# Mutating a nanobody against a SpoVG family protein

The target is a septation protein SpoVG family protein from the Nitrospinae/Tectomicrobia group.

Target sequence, possibly a single domain: MSSLQITDVKVYPFDTTGAGGKIKAFAEVVFNDALLIKGLKVVQGTGGGLFVSFPTQRSREGHFHELVVPLDNSIREMIRKKVIEEYKKLE

Starting nanobody, numbered sequentially along its chain: EVQLVESGGGLVQPGGSLRLSCAASDYTDDTLFDGWYRQAPGKGREFVAAIIEDAEEIYADSVKGRFTISRDNSKNTVYLQMNSLRAEDTAVYYCAAIIDSRKIKKYWGQGTQVTVSS

Folding the sequences together gives this model.
């Protein structure tokens, strides 16, 4: 049984200096050289901390639903850590 | 491959208005970021305004209240309405986009000159 491992991370930052936008970058991750996850975002909270937002879709009823849902908190944390590490290299 | 082409630049007096356009050459339904940047002679490129995920508009503090960004999806065109122009707005204006097609890519236009002088 193979464990999930991130084998590539790409981060696409955009400079909004002087504007205070919360979204700082778009990101993608590849698991096991086999599965590409798109639509991740690096988001800065009001306290300055960085978070990773998962891709969502708006339902016909107007609710937002995550399209990628890590069922294991360790996988969610792995994605968060790798994406934020890569984002910080580009700062 | 997407190409971005700016237009609408020119010479204008202080207090005047201009509308810049940024037309995309291809289908852009998956546009994640539409932005405007500017670069004055001898200075670095600076952020002006953006639409993020065709929803959130953000503006640099130096242009807030004077500039308005918008998008016409039927024309694949992003606009920057610039009102109450000042000499310090003189710059080459560049549009930029982050587009998710097969892969996410960043695109830049070639730039259009805006000159504000009395």
């Amino acid at each position: 049984m193979s464990s999930l491992q991130i084998t590539d991370v790409k981060v696409y930052p955009f400079d909004t200096t002087g504007a205070g936008g919360k979204i700082k970058a778009f990101a993608e991750v590849v698991f096991n050289d086999a599965l590409l996850i798109k639509g991740l975002k690096v988001v800065q909270g009001t306290g300055g901390g960085l978070f990773v937002s998962f891709p969502t879709q708006r339902s016909r009823e107007g609710h937002f639903h995550e399209l990628v849902v890590p069922l294991d908190n360790s996988i969610r944390e792995m994605i968060r850590k790798k994406v934020i590490e890569e984002y910080k290299k580009l700062e | 491959e997407v190409q971005l082409v700016e237009s609408g630049g020119g010479l204008v007096q202080p207090g005047g208005s201009l509308r810049l356009s940024c037309a995309a050459s291809d289908y852009t339904d998956d546009t994640l970021f539409d932005g405007w940047y500017r670069q004055a002679p001898g200075k670095g490129r600076e952020f002006v305004a953006a639409i993020i995920e065709d929803a959130e508009e953000i503006y640099a503090d130096s242009v807030k209240g004077r500039f308005t960004i918008s998008r016409d999806n039927s024309k694949n065109t992003v606009y920057l309405q610039m009102n109450s122009l000042r000499a310090e707005d003189t710059a080459v204006y560049y549009c930029a986009a982050i587009i998710d097609s097969r892969k996410i890519k960043k695109y830049w236009g070639q730039g259009t000159q805006v000159t504000v002088s009395s």

Every effect on binding described here, like every structure, comes from computation rather than experiment.

## Mutant 1

What happens when the nanobody's phenylalanine 33 is mutated to leucine in CDR1, and isoleucine 52 to threonine in CDR2?

Prediction: The mutant is far less likely to bind, by the model, and the starting design remains the baseline. Both original residues rest against target Phe14, whereas the mutant cannot be placed reliably on the target. Reduced hydrophobic cover for that ring is a plausible cause.

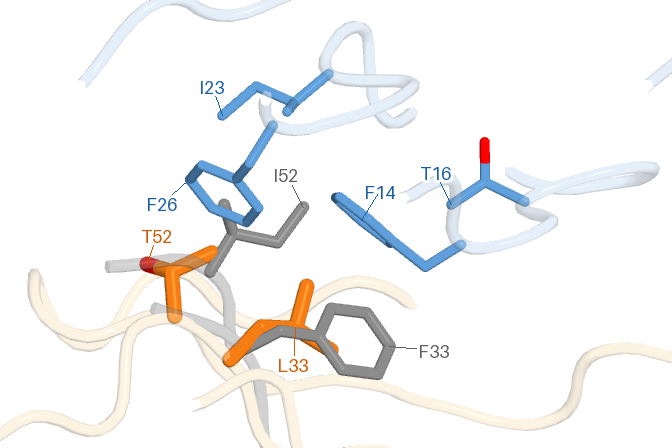
Phenylalanine 33 to leucine and isoleucine 52 to threonine (old side chains gray, new orange), with target Phe14, Thr16, Ile23 and Phe26 in blue. Each close-up shows one of several predicted models, with close polar atoms joined by dashes; the text goes by what most predictions agree on, which may be fewer bonds.

## Mutant 2

How does CDR3 respond to lysine 103 to arginine and isoleucine 104 to leucine?

Prediction: This mutant is expected to be a stronger binder and becomes the baseline. Lys103 only grazes target Lys38, but Arg103 forms salt bridges with target Asp8 and Glu28 and lies against Glu28 and Leu36. Leu104 keeps isoleucine's packing on target Tyr12 and Glu28 and adds backbone hydrogen bonds to them. Arginine's broad charged group probably suits this acidic patch, though either mutation could supply the gain.

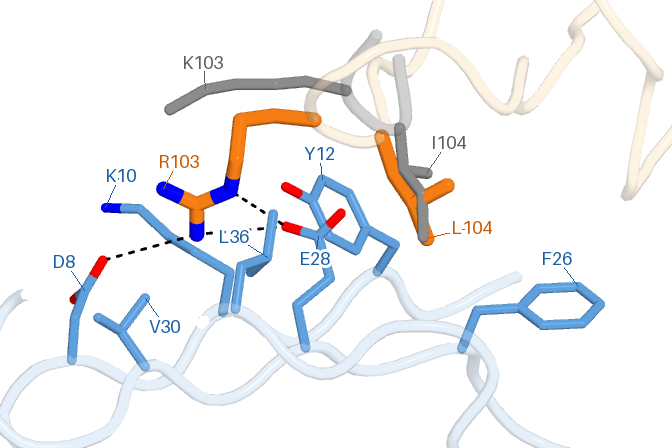
Lysine 103 to arginine and isoleucine 104 to leucine, with target Asp8, Tyr12, Glu28 and Leu36.

## Mutant 3

What follows from arginine 102 to glycine and lysine 106 to threonine, both in CDR3?

Prediction: The pair is predicted to stabilize the complex and is carried forward. Gly102 keeps the backbone hydrogen bond to target Lys38, which needs no side chain. Thr106 gives up lysine's hydrogen bond to the target Pro13 backbone and just brushes Tyr12, while nanobody Ser101 loses its backbone bond to target Lys38. These contacts do not explain the improvement.

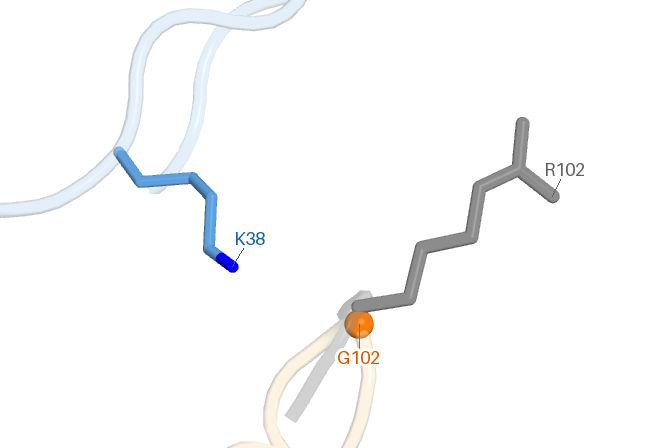
Arginine 102 to glycine, with target Lys38.

## Mutant 4

What is the effect of phenylalanine 33 to tyrosine, together with tyrosine 59 to leucine in CDR2?

Prediction: The mutant is predicted to bind about as tightly as the baseline, which stays. Tyr33 meets target Phe14 as phenylalanine does, suggesting room for the added hydroxyl. Either residue at position 59 merely skims target Gly18 and Ala19.

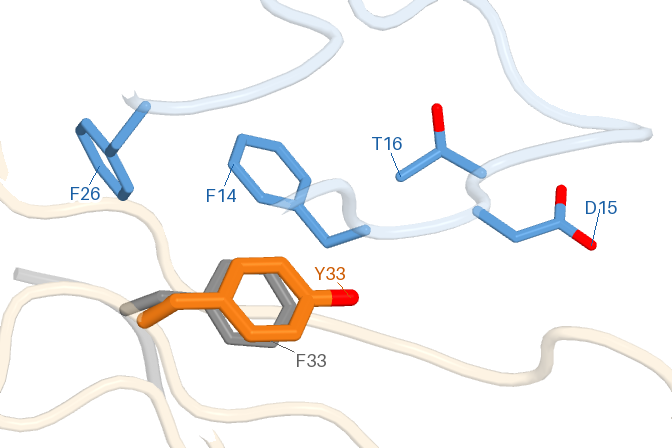
Phenylalanine 33 to tyrosine, with target Phe14, Asp15, Thr16 and Phe26.

## Mutant 5

How do arginine 103 to glycine and threonine 106 to glutamate affect the complex?

Prediction: They are predicted to destabilize it greatly, and neither is kept. Gly103 loses arginine's salt bridges to target Asp8 and Glu28 along with its packing, and Glu106 loses threonine's light touch on target Tyr12. Backbone hydrogen bonds from nanobody Gly102 to target Lys38 and from nanobody Leu104 to target Glu28 also disappear. Arg103 may therefore help hold its neighbours in place.

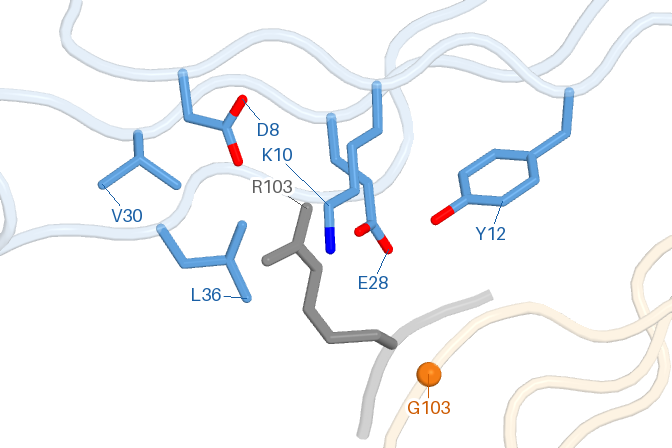
Arginine 103 to glycine, with target Asp8, Glu28 and Leu36.

## Mutant 6

What about aspartate 54 to glycine in CDR2 and lysine 105 to arginine in CDR3?

Prediction: This is about as good a predicted binder, so the baseline stands. Position 54 has no lasting target contact before or after, and both lysine and arginine at 105 only graze target Tyr12. Such peripheral sites probably contribute little.

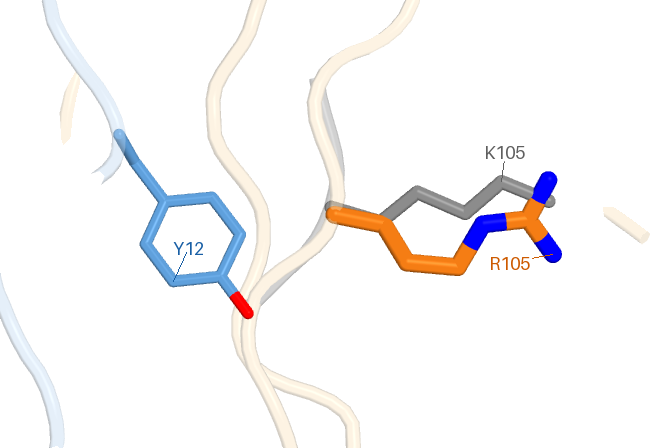
Lysine 105 to arginine, with target Tyr12.

## Mutant 7

How does the nanobody fare with phenylalanine 33 to methionine and, in CDR3, isoleucine 98 to phenylalanine?

Prediction: It is expected to be a much weaker binder and is set aside. Met33 still reaches target Phe14. Ile98 sits against target Tyr12, Phe14 and Phe26, whereas Phe98 trades Phe26 for Pro13, and nanobody Leu104 stops packing against target Glu28. Extra bulk at 98, the missing ring at 33, or both may disturb the fit.

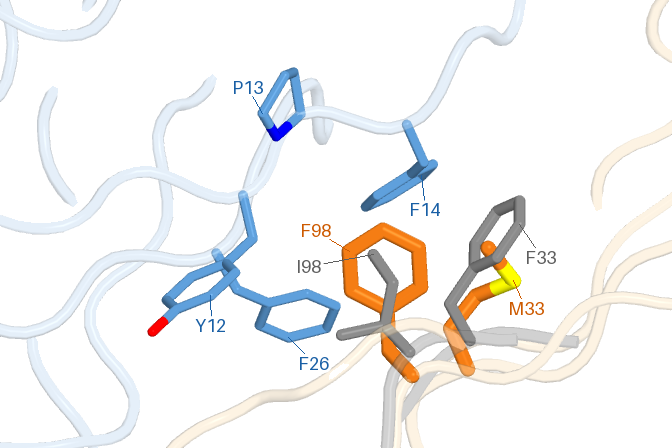
Isoleucine 98 to phenylalanine and phenylalanine 33 to methionine, with target Tyr12, Pro13, Phe14 and Phe26.

## Mutant 8

What comes of glutamate 56 to phenylalanine in CDR2 and aspartate 100 to histidine in CDR3?

Prediction: The mutant is predicted to bind more weakly, and the baseline holds. Glu56 hardly reaches target Ile23, while Phe56 settles against target Phe64. His100 replaces aspartate's salt bridge to target Lys38 with a hydrogen bond and packing, and nanobody Leu104 leaves target Phe26. Although Asp100 sits near the like-charged target Glu28 in the baseline, its salt bridge may outweigh that repulsion.

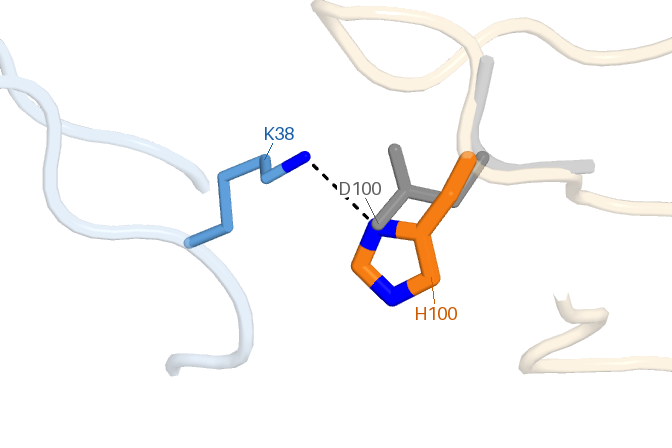
Aspartate 100 to histidine, with target Lys38.

## Mutant 9

What do phenylalanine 33 to asparagine and aspartate 100 to asparagine do together?

Prediction: The result is a far poorer predicted binder, which is not kept. Position 33 shifts from target Phe14 to Phe26. Asn100 hydrogen-bonds to target Lys38 in place of the salt bridge, and nanobody Leu104 exchanges target Phe26 for Lys38. Small neutral amides probably replace neither an aromatic surface nor a charge well.

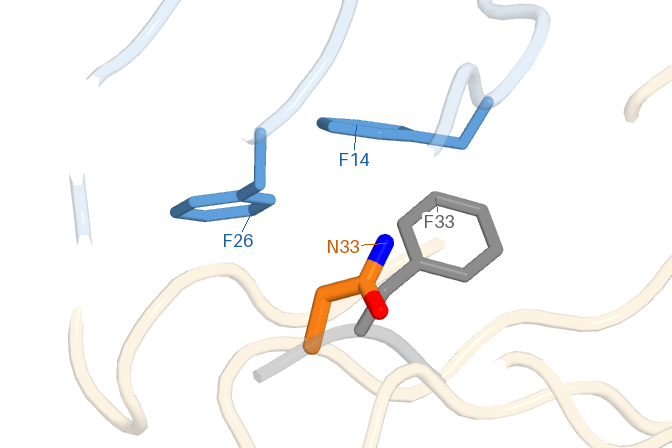
Phenylalanine 33 to asparagine, with target Phe14 and Phe26.

## Mutant 10

What if phenylalanine 33 to tyrosine is paired with leucine 104 to phenylalanine?

Prediction: By the model, this mutant is less likely to bind, so the baseline is unchanged. Tyr33 retains the contact with target Phe14. Phe104 preserves leucine's backbone bonds and its packing against target Tyr12, Phe26 and Glu28, and adds Lys38. The contacts do not explain the decline, though the tolerance of Tyr33 in mutant 4 hints that the larger ring at 104 fits less well.

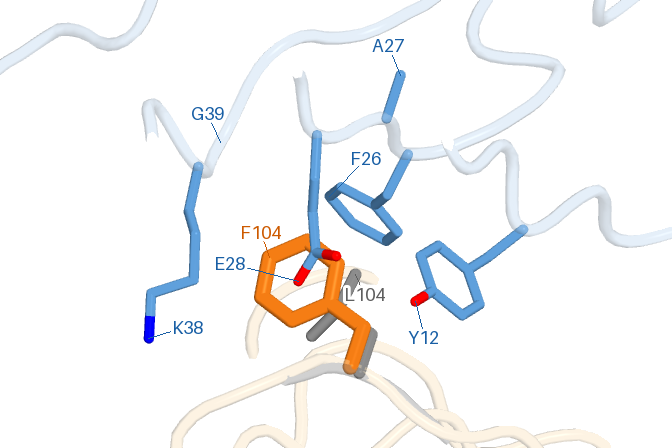
Leucine 104 to phenylalanine, with target Tyr12, Phe26, Glu28 and Lys38.

## Mutant 11

How does binding respond to phenylalanine 33 to glycine and leucine 104 to aspartate?

Prediction: The mutant is predicted to bind far more weakly and is dropped. Gly33 scarcely reaches target Phe14 or Phe26. Asp104 keeps the backbone bonds and gains a salt bridge to target Lys38, but loses Phe26 and brings negative charge close to Glu28. Packing also shifts elsewhere, with nanobody Tyr37 and Phe47 no longer resting on target Asp15. Lost hydrophobic contact and charge repulsion probably both matter.

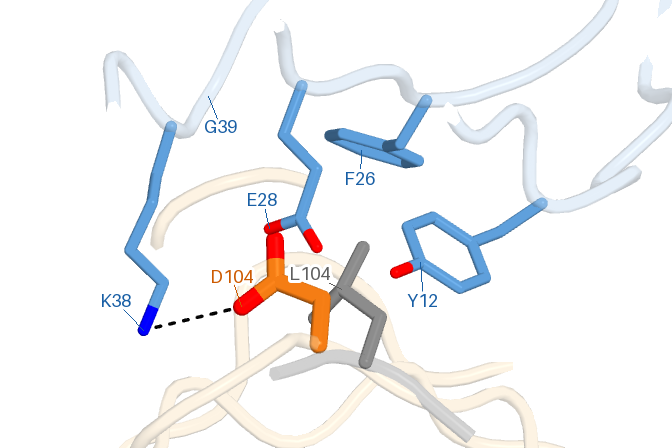
Leucine 104 to aspartate, with target Tyr12, Phe26, Glu28 and Lys38.

## Mutant 12

What results from aspartate 100 to asparagine with arginine 103 to tyrosine?

Prediction: These mutations are predicted to destabilize the complex and are not retained. Asn100 offers target Lys38 a hydrogen bond instead of a salt bridge. Tyr103 still lies against target Glu28 and Leu36 but lacks the salt bridges to Asp8 and Glu28, and nanobody Leu104 loses target Phe26. Neutral contacts seem unable to substitute fully for charge pairing here.

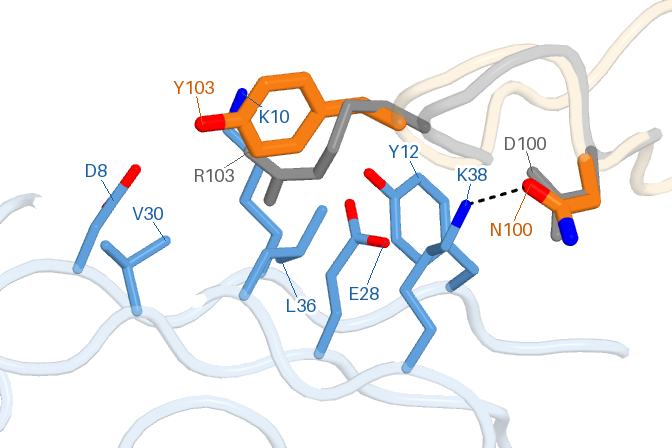
Arginine 103 to tyrosine and aspartate 100 to asparagine, with target Asp8, Glu28, Leu36 and Lys38.

## Mutant 13

In CDR2, what is the effect of alanine 55 to lysine and isoleucine 58 to leucine?

Prediction: The mutant is predicted to bind more tightly, and both mutations enter the baseline. Position 55 makes no persistent target contact with either residue. Ile58 only brushes target Ala19 and Gly21, whereas Leu58 nestles against Thr16 and Gly21. Leucine's different branching may suit this target loop, although a contribution from Lys55 cannot be excluded.

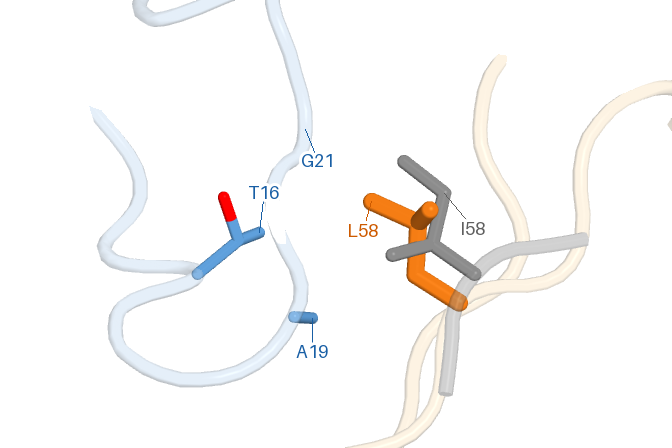
Isoleucine 58 to leucine, with target Thr16, Ala19 and Gly21.

## Mutant 14

What happens in CDR1 with aspartate 29 to serine and threonine 31 to serine?

Prediction: The mutant is expected to be a similarly strong binder, and the baseline remains. Neither position steadily engages the target before or after, which probably explains the lack of effect.

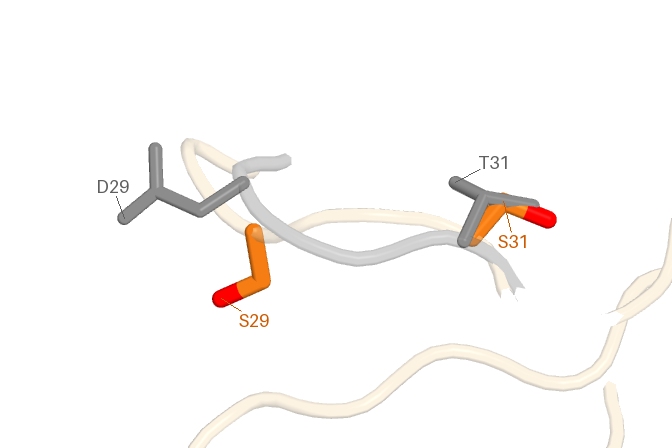
Aspartate 29 to serine and threonine 31 to serine, with no target residue near enough to draw.

## Mutant 15

How does leucine 58 to alanine combine with arginine 103 to glycine?

Prediction: This is a much poorer predicted binder, so neither mutation stays. Ala58 gives up target Thr16 and Gly21 and just grazes Ala19. Gly103 loses arginine's packing and its salt bridge, which in this baseline is to target Glu28. Nanobody Gly102 and Leu104 lose backbone bonds to target Lys38 and Tyr12, respectively. As in mutant 5, glycine at 103 may loosen CDR3, but neither mutant isolates it.

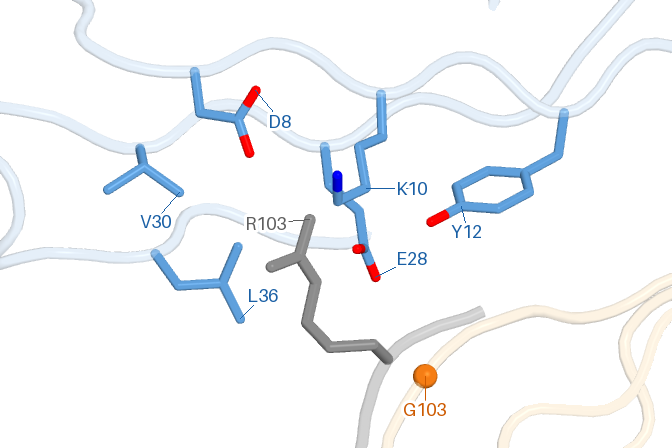
Arginine 103 to glycine, with target Asp8, Tyr12, Glu28 and Leu36.

## Mutant 16

What follows from glutamate 53 to aspartate in CDR2 and leucine 104 to valine?

Prediction: The mutant is expected to be a weaker binder and is not adopted. Asp53 preserves glutamate's contact with target Phe26 and its salt bridge to Lys41. Val104 packs only against target Tyr12 and loses leucine's backbone bonds. Nanobody Arg103 also parts from target Glu28, and nanobody Ile98 from target Phe26. Short, beta-branched valine may seat CDR3 poorly, as isoleucine here also lacks those bonds.

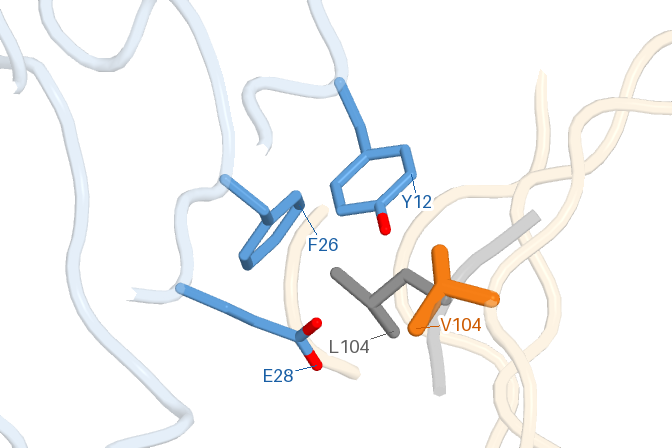
Leucine 104 to valine, with target Tyr12, Phe26 and Glu28.

## The resulting design

Mutant 13 is the best overall, a far better predicted binder than the starting nanobody, with a confidently modelled interface. It carries Lys55, Leu58, Gly102, Arg103, Leu104 and Thr106.

Final sequence: EVQLVESGGGLVQPGGSLRLSCAASDYTDDTLFDGWYRQAPGKGREFVAAIIEDKEELYADSVKGRFTISRDNSKNTVYLQMNSLRAEDTAVYYCAAIIDSGRLKTYWGQGTQVTVSS

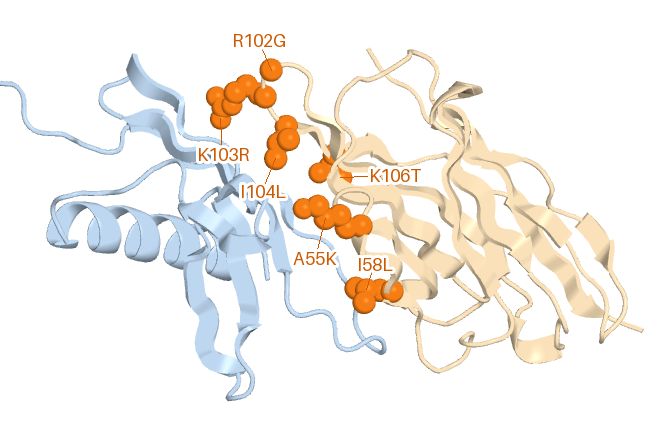
The whole final complex, with the target pale blue, the nanobody pale orange and side chains that differ from the start as orange spheres.

## What this target wants

The predictions favor hydrophobic cover for target Tyr12, Phe14 and Phe26, supplied by nanobody Leu32, Ile52, Ile98 and an aromatic ring at 33. At 104 they favor leucine, which combines packing with backbone hydrogen bonds to target Tyr12 and Glu28.

Around this core they favor complementary charges: nanobody Arg103 for target Glu28, Asp100 for target Lys38 and Glu53 for target Lys41. The target loop from Asp15 to Gly21 is met by nanobody Leu58 and the framework residues Tyr37, Phe47 and Asp61.

Because the mutations come in pairs, single-position preferences remain inferences. With that limit, the predictions argue against nonaromatic residues at 33, extra bulk at 98, alanine at 58, removing the charge at 100 or 103, and acidic, aromatic or beta-branched residues at 104.